User: A phenylalanine stands out on a helical patch of my target, an MmcQ/YjbR family DNA-binding protein from Pseudoramibacter alactolyticus. How does this nanobody meet it?

Target: MKDLRRQVEVWLAAENGDAPEYLWAKFPNHAVFRRKDNRKWYALVAEVPREKLGLAEKAPVPVLVVKCEPFLKDLLLEMPGYRPAYHMNKEHWITVLLDGSVPFEKIVEHLAMSRELAGGKK

Starting nanobody: QVQLQESGGGLVQAGGSLRLSCVASGRTFDLRFMVWFRQAPGKERKFVAAIRKRYIFYAESVKGRFTISRDNAKNTVHLQMNSLKPEDTAVYYCHSYRRRSHQNYWGKGTQVTVSS

Predicted starting complex, target first:
């Protein structure tokens, strides 16, 4: 399957029952996912110009932005397919490119970790 | 206070294997987020492998050759290193990050030397 963005959205619906929410008319391609139990955001799926991610090209690339512990985020930023958070807090979020550089199995793990970080907090 | 003790380093021929252990002790200890780093002579300390809860991450240079694991009953994290190369020569450090306290704990390191 070549369209990782669609694959992510299908997976989120199947596994968590979560549907995309489009919260901004100015950014119609930003799909937000939140936990149903506490309404906290745990994922943003978007199409972002590569230059906004600090990459050389201008053509857009699909991305997943997820919560991540700051220390793990710093480790991942040294790996292919990870960039500083787009749109979200850069200390607690990370951008995962949906261009094939990160395997789908790992993308699913990032979604699960993010959902856990968004939950259980008091 | 957490104390980390690495062991299992040594001299090995290229293509060989070593198993590193990091034993944790202290007043309160949690093996949920443990990391292996390594530092070659004259180089910066580099990430090798991490385990956070059930999630495991590897540096690209070791993926497929190294396996990180955790034994909660023994308060130990292991690094199984297979198909060793001379470029794997380094001091290997066990590291614990405590999110709530923002404290970093480091072991004293164990030397791994891979001869060609």
């Amino acid at each position: 399957m070549k369209d990782l963005r669609r694959q992510v959205e299908v997976w989120l619906a199947a596994e968590n029952g979560d549907a995309p929410e489009y919260l901004w008319a100015k950014f119609p391609n930003h799909a937000v996912f939140r936990r149903k139990d506490n309404r906290k955001w745990y994922a943003l799926v978007a199409e972002v110009p590569r230059e906004k991610l600090g990459l050389a090209e201008k053509a857009p690339v699909p991305v997943l932005v997820v919560k991540c512990e700051p220390f793990l985020k710093d480790l991942l930023l040294e790996m292919p397919g990870y960039r500083p958070a787009y749109h979200m807090n850069k200390e607690h979020w990370i951008t995962v490119l949906l261009d094939g550089s990160v395997p789908f199995e790992k993308i699913v793990e990032h979604l699960a970790m993010s959902r856990e970080l968004a939950g259980g907090k008091k | 206070q957490v104390q980390l003790q690495e062991s299992g380093g040594g001299l090995v021929q290229a293509g060989g294997s070593l198993r590193l252990s990091c034993v944790a002790s202290g007043r309160t200890f949690d093996l949920r987020f443990m990391v292996w780093f390594r530092q070659a002579p004259g180089k910066e300390r580099k990430f090798v492998a991490a385990i956070r809860k059930r999630y495991i991450f590897y540096a690209e240079s070791v993926k497929g050759r190294f396996t990180i694991s955790r034994d909660n009953a023994k308060n130990t994290v292991h690094l199984q290193m297979n198909s060793l190369k001379p470029e794997d020569t380094a001091v290997y450090y066990c590291h614990s990050y405590r999110r709530r306290s923002h404290q970093n704990y480091w072991g004293k390191g164990t030397q791994v030397t891979v001869s060609s």

Advisor: Numbering each chain sequentially, target Phe71 touches the binder's Phe33, Val35, Phe37, His95 and Tyr97. The binder's CDR2 reaches the helix around target Met113 and forms salt bridges with target Glu69 and Glu116. All structures and outcomes here are computed, not measured, and real binding may differ.

User: Is Y55N with R99V expected to increase affinity?

Advisor: No, a large decrease is expected. Tyr55 in CDR2 lies against target Glu109 and Met113 and hydrogen-bonds to Glu116, while Arg99 in CDR3 only grazes target Glu69. The mutant has no reliable placement. Asparagine probably cannot cover the helix as the ring does, though either replacement could contribute.

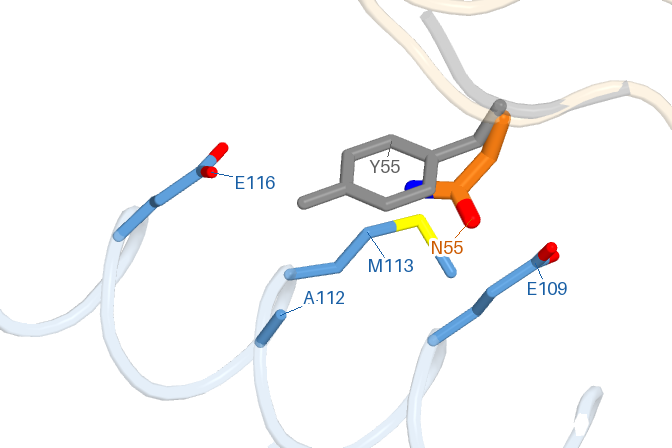
Y55N overlaid on the earlier pose near target Glu109, Met113 and Glu116, with the old side chain gray, the new orange and target residues blue. These views use one predicted model apiece and draw its polar contacts as dashes; the text follows the consensus of the predictions, so the two can differ.

User: Could R52S with Y55F boost binding?

Advisor: No, it is predicted to reduce binding sharply, leaving the pose uncertain. Serine removes the CDR2 salt bridge from Arg52 to target Glu69, and phenylalanine lacks the hydroxyl for bonding to target Glu116. Either polar loss might matter.

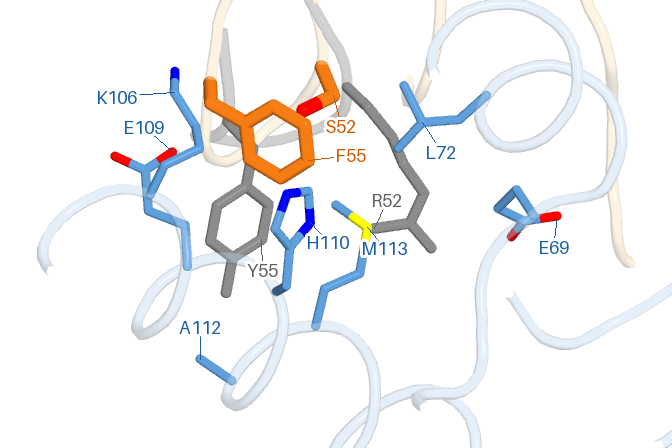
R52S and Y55F with target Glu69, Leu72, Glu109 and Met113.

User: Does F33Y with Y97H weaken or strengthen binding?

Advisor: It is predicted to strengthen it, so this becomes the working design. Tyr33 in CDR1 still rests on target Phe71 and Leu72, though no longer on Glu69, and His97 in CDR3 stays on Phe71. Framework Phe47 gains target Met79, while Val35 and Phe37 leave target Leu75 and Arg52 loosens from Glu69. These shifts do not clearly explain the gain.

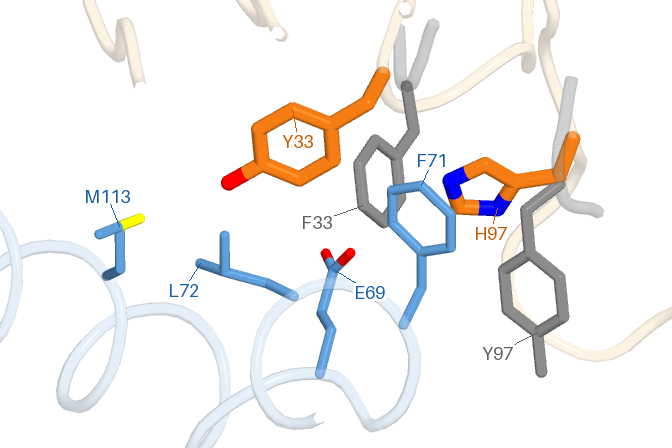
F33Y and Y97H with target Glu69, Phe71 and Leu72.

User: Summarise the consequence of R52H with F57M.

Advisor: Greatly reduced binding is predicted, with no dependable pose. Arg52 now only brushes target Glu69 and Glu116, but Phe57 in CDR2 nestles among target Leu72, Leu76, Lys106 and His110. Flexible methionine may fill that space less well than a flat ring, although the histidine could also be responsible.

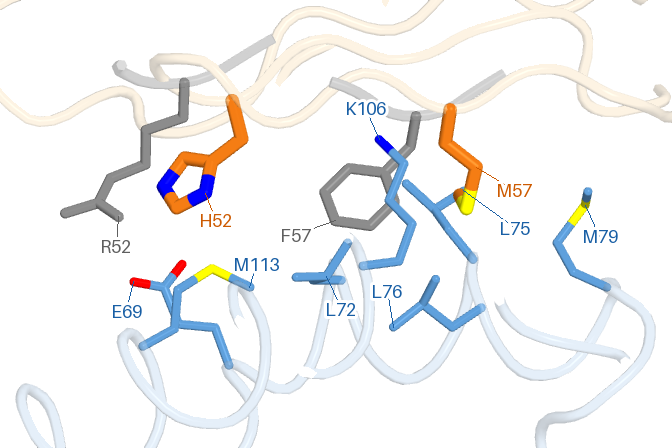
R52H and F57M with target Glu69, Leu72, Leu76 and Lys106.

User: Should K53R with F57W increase affinity?

Advisor: No, little change is expected, and the working design stays. In CDR2, Lys53 skims target Glu116, whereas arginine finds no lasting partner. Trp57 keeps target Leu72 and trades the other Phe57 contacts for Met113, while Tyr33 gains a hydrogen bond to target Glu69. Gains and losses may cancel.

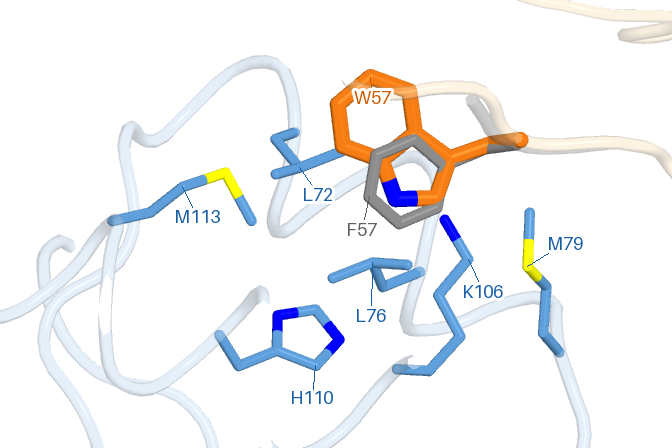
F57W with target Leu72, Leu76, His110 and Met113.

User: Could Y55S with H95F improve binding?

Advisor: No, predicted binding falls steeply, and the nanobody cannot be placed with confidence. Serine is probably too small to cover target Glu109 and Met113 as Tyr55 does. Phenylalanine might also disturb the fit of His95, in CDR3, against target Phe71.

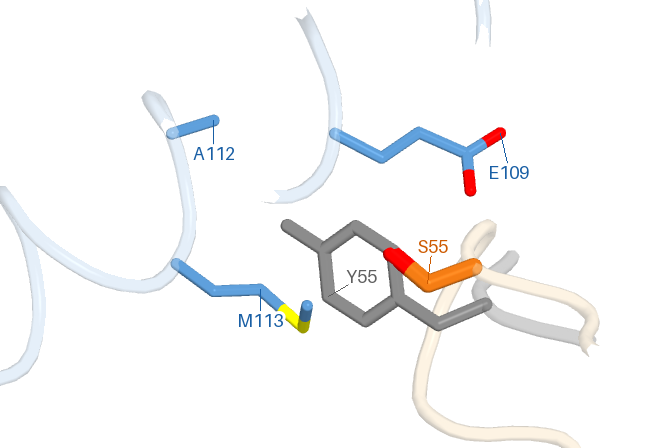
Y55S with target Glu109, Ala112 and Met113.

User: Does Y33K with Y55P make binding weaker or stronger?

Advisor: Much weaker in the prediction, with no settled pose. The rings against target Phe71 and Leu72 and against target Glu109 and Met113 both disappear. Lysine brings charge to a greasy surface, and proline may distort CDR2.

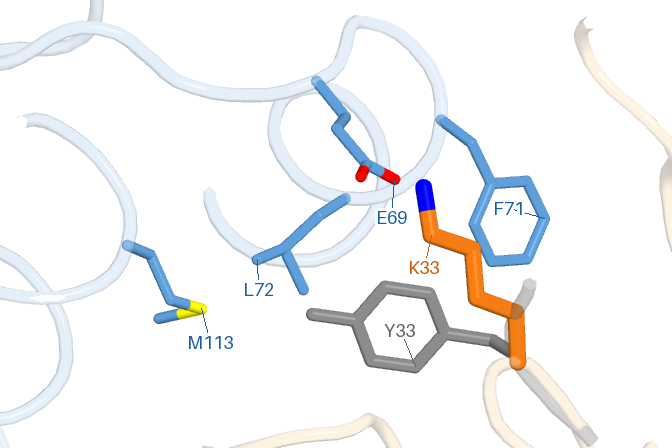
Y33K overlaid on the earlier pose near target Glu69, Phe71 and Leu72.

User: Sum up the effect of Y55F with Y58V.

Advisor: Strongly reduced binding is expected, and the arrangement is unresolved. Phenylalanine could in principle still cover target Glu109 and Met113, and Tyr58 in CDR2 hardly reaches target Met79, so the contacts explain little. Both Y55F mutants fare badly, hinting that the hydroxyl matters without isolating it.

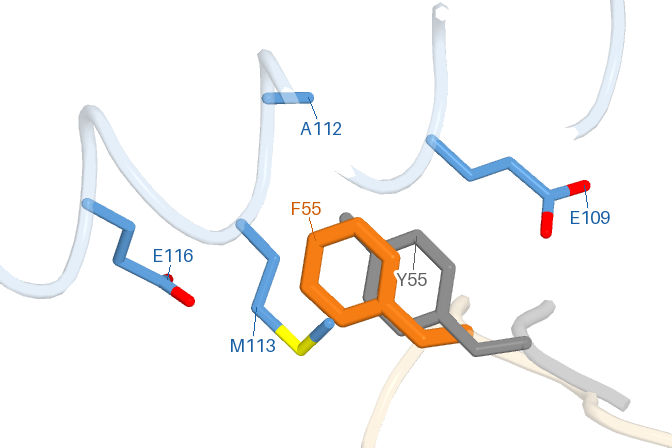
Y55F with target Glu109, Met113 and Glu116.

User: Is R32S with R52I expected to raise affinity?

Advisor: No, essentially no change is expected, so neither is kept. Serine gives up the CDR1 salt bridge from Arg32 to target Glu69, while Ile52 reaches target Phe71. Tyr33 leaves Phe71 and Leu72 but hydrogen-bonds to Glu69, and Phe47 loses target Met79. Isoleucine's hydrophobic contact may offset the losses, which suggests position 52 need not be charged.

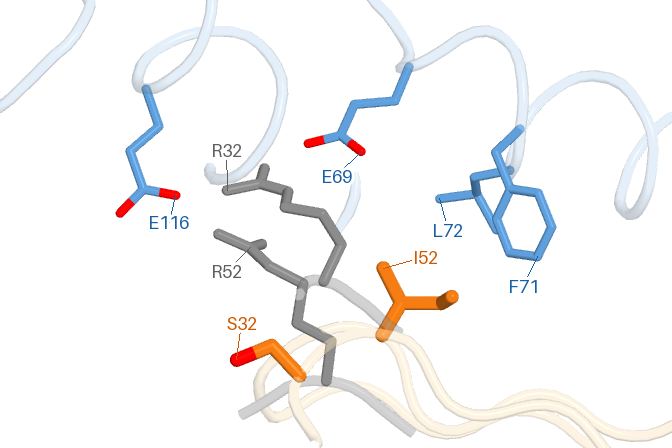
R32S and R52I with target Glu69, Phe71 and Glu116.

User: Might Y33K with H97Y boost binding?

Advisor: No, it is expected to reduce binding heavily, with no trustworthy pose. Both positions touch target Phe71. Tyrosine at 97 already sits there in the starting nanobody, so losing the ring at 33 is the likelier cause.

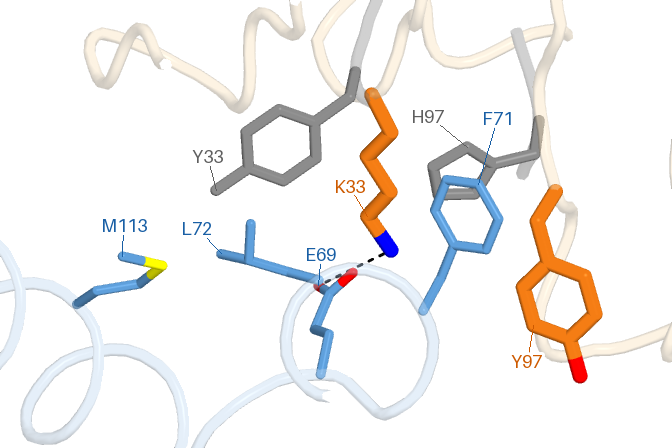
Y33K and H97Y with target Glu69, Phe71 and Leu72.

User: Does R52S with F57W strengthen or weaken binding?

Advisor: It is predicted to weaken it greatly, leaving the docking unclear. Tryptophan is tolerated in the hollow by target Leu72 when paired with K53R, so suspicion falls on serine. Arg52 contacts the target only lightly, but it may supply bulk that isoleucine can replace and serine cannot.

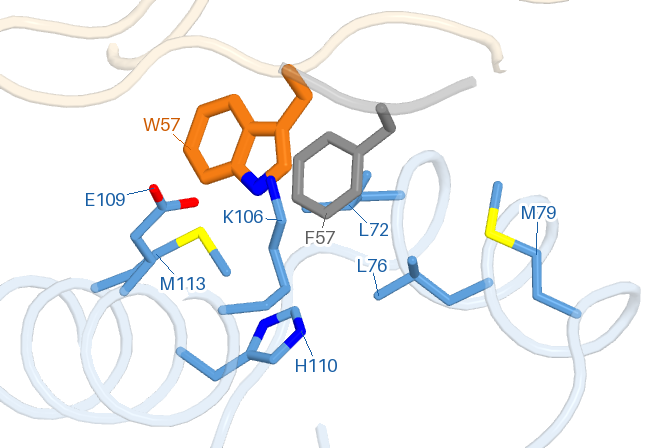
F57W with target Leu72, Leu76, Lys106 and His110.

User: Summarise what Y33E with A50V does.

Advisor: Markedly reduced binding is predicted, without a credible pose. Glutamate replaces the ring on target Phe71 and Leu72 and may be repelled by target Glu69. Ala50 in CDR2 has no stable target contact, though valine could crowd its neighbours.

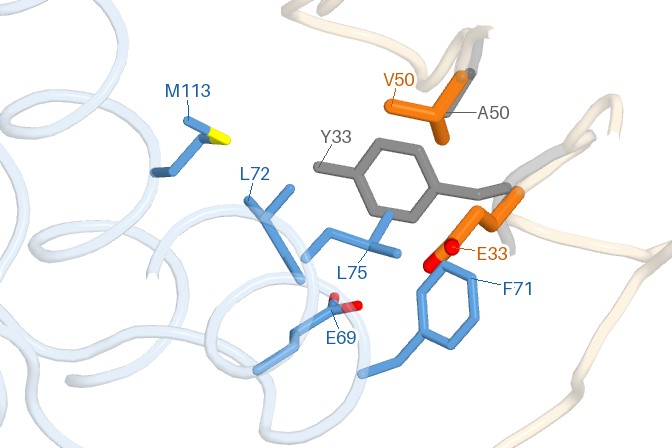
Y33E and A50V overlaid on the earlier pose near target Glu69, Phe71, Leu72 and Leu75.

User: Is higher affinity expected from R54I with Y55R?

Advisor: No, a large drop is expected, and no firm pose emerges. Arg54 in CDR2 only grazes target Glu109 and Ala112. Arginine at 55 might seem suited to the nearby glutamates, but charge apparently cannot make up for the ring on target Met113, at least in this pairing.

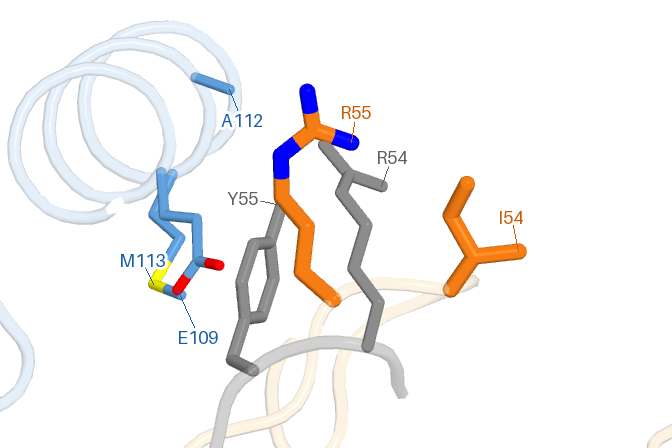
R54I and Y55R with target Glu109, Ala112 and Met113.

User: Could Y33W with Y55K enhance binding?

Advisor: No, it is predicted to cut binding severely, with the placement in doubt. Lysine removes the ring from target Glu109 and Met113. Tryptophan may be too bulky beside target Phe71 and Leu72, but the change at 55 prevents judging it alone.

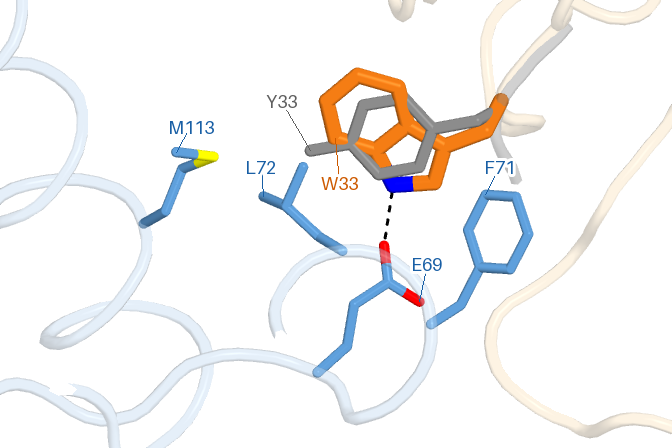
Y33W with target Glu69, Phe71 and Leu72.

User: Does R32D with R98D weaken or strengthen binding?

Advisor: It weakens it substantially in the prediction, leaving no convincing pose. The Arg32 salt bridge to target Glu69 is removed, while Arg98 in CDR3 has no consistent target partner. Reversing both charges may make the binder too negative for this glutamate-rich site, or unsettle its loops.

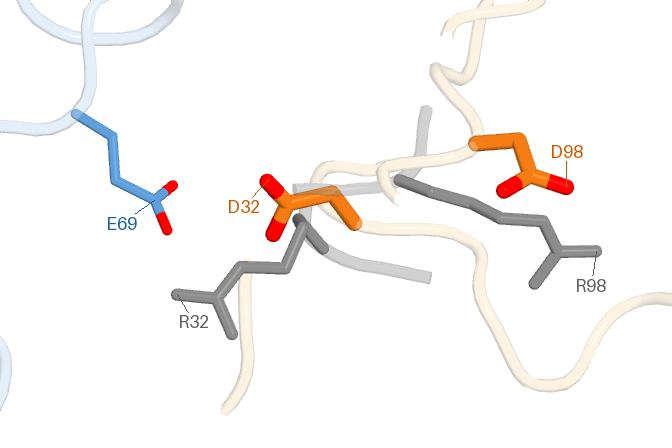
R32D and R98D with target Glu69.

User: Sum up the consequence of R32D with H97Y.

Advisor: Greatly enhanced binding is predicted, making this the working design. Asp32 drops the salt bridge and has no steady target contact, and Tyr97 takes over from histidine on target Phe71. Tyr33 now hydrogen-bonds to target Glu69, Arg99 settles against that glutamate, and framework Glu60 meets target Pro80, while Phe47 loses Met79. Removing Arg32 may free Glu69 for other partners, though R32S with R52I brings no gain. The previous mutant's loss now seems to depend on R98D or its pairing.

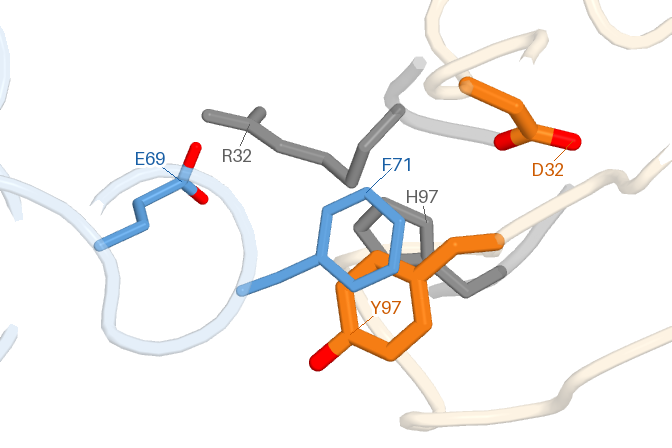
R32D and H97Y with target Glu69 and Phe71.

User: Is Y58L with Y97H expected to increase affinity?

Advisor: No, about the same affinity is expected, and neither is kept. Leu58 grazes target Met79 as tyrosine does, and His97 remains on target Phe71. Either ring seems acceptable at 97, which points toward Asp32 in the preceding gain without proving it.

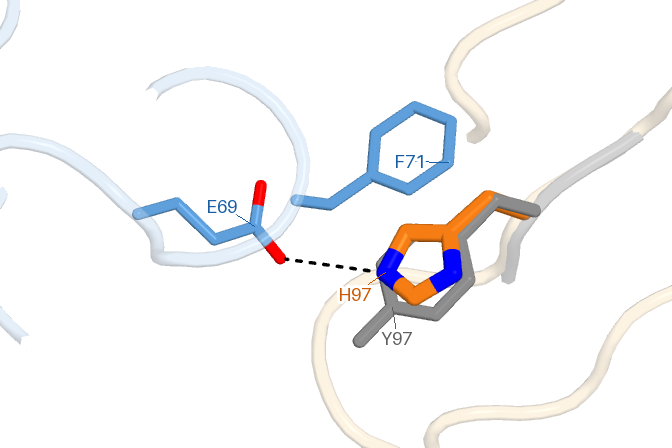
Y97H with target Glu69 and Phe71.

User: Which design is best overall?

Advisor: The working design, which differs from the start only by R32D and F33Y because position 97 has returned to tyrosine. It is predicted to bind far better than the start, with a confidently modelled interface.

Final nanobody: QVQLQESGGGLVQAGGSLRLSCVASGRTFDLDYMVWFRQAPGKERKFVAAIRKRYIFYAESVKGRFTISRDNAKNTVHLQMNSLKPEDTAVYYCHSYRRRSHQNYWGKGTQVTVSS

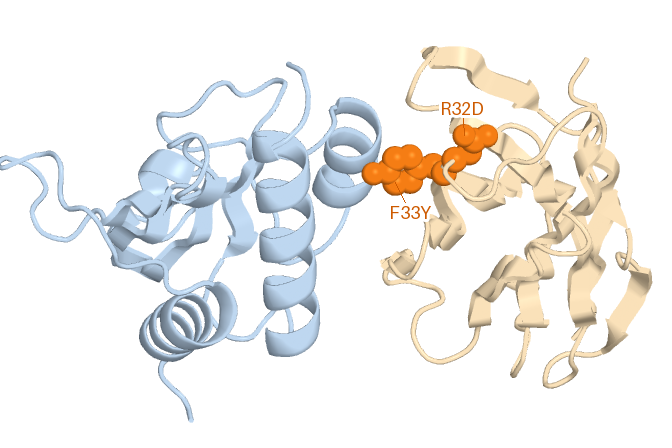
The final complex, with the target pale blue, the binder pale orange and side chains that differ from the start as orange spheres.

User: What does this target want from a binder?

Advisor: The predictions favor aromatic rings on its hydrophobic patches, with polar partners for the surrounding glutamates. Around target Phe71, that means Val35, His95, tyrosine or histidine at 97, and Tyr33, which also covers target Leu72 and hydrogen-bonds to Glu69. In CDR2, Tyr55 covers target Glu109 and Met113, Phe57 fills the hollow by target Leu72, Leu76 and His110, and the Ile56 backbone bonds to target Lys106. Framework Phe47 rests on target Leu75.

At the rim, the favored design pairs Arg52 and Lys53 with target Glu116 and Arg99 with target Glu69, and carries aspartate at 32. Isoleucine at 52 and tryptophan at 57 are each tolerated in one pairing.

The predictions argue against replacing Tyr55, putting a charge at 33, serine or histidine at 52, methionine at 57, and aspartate at both 32 and 98. Every mutant carries paired replacements, so these preferences for individual positions remain inferences.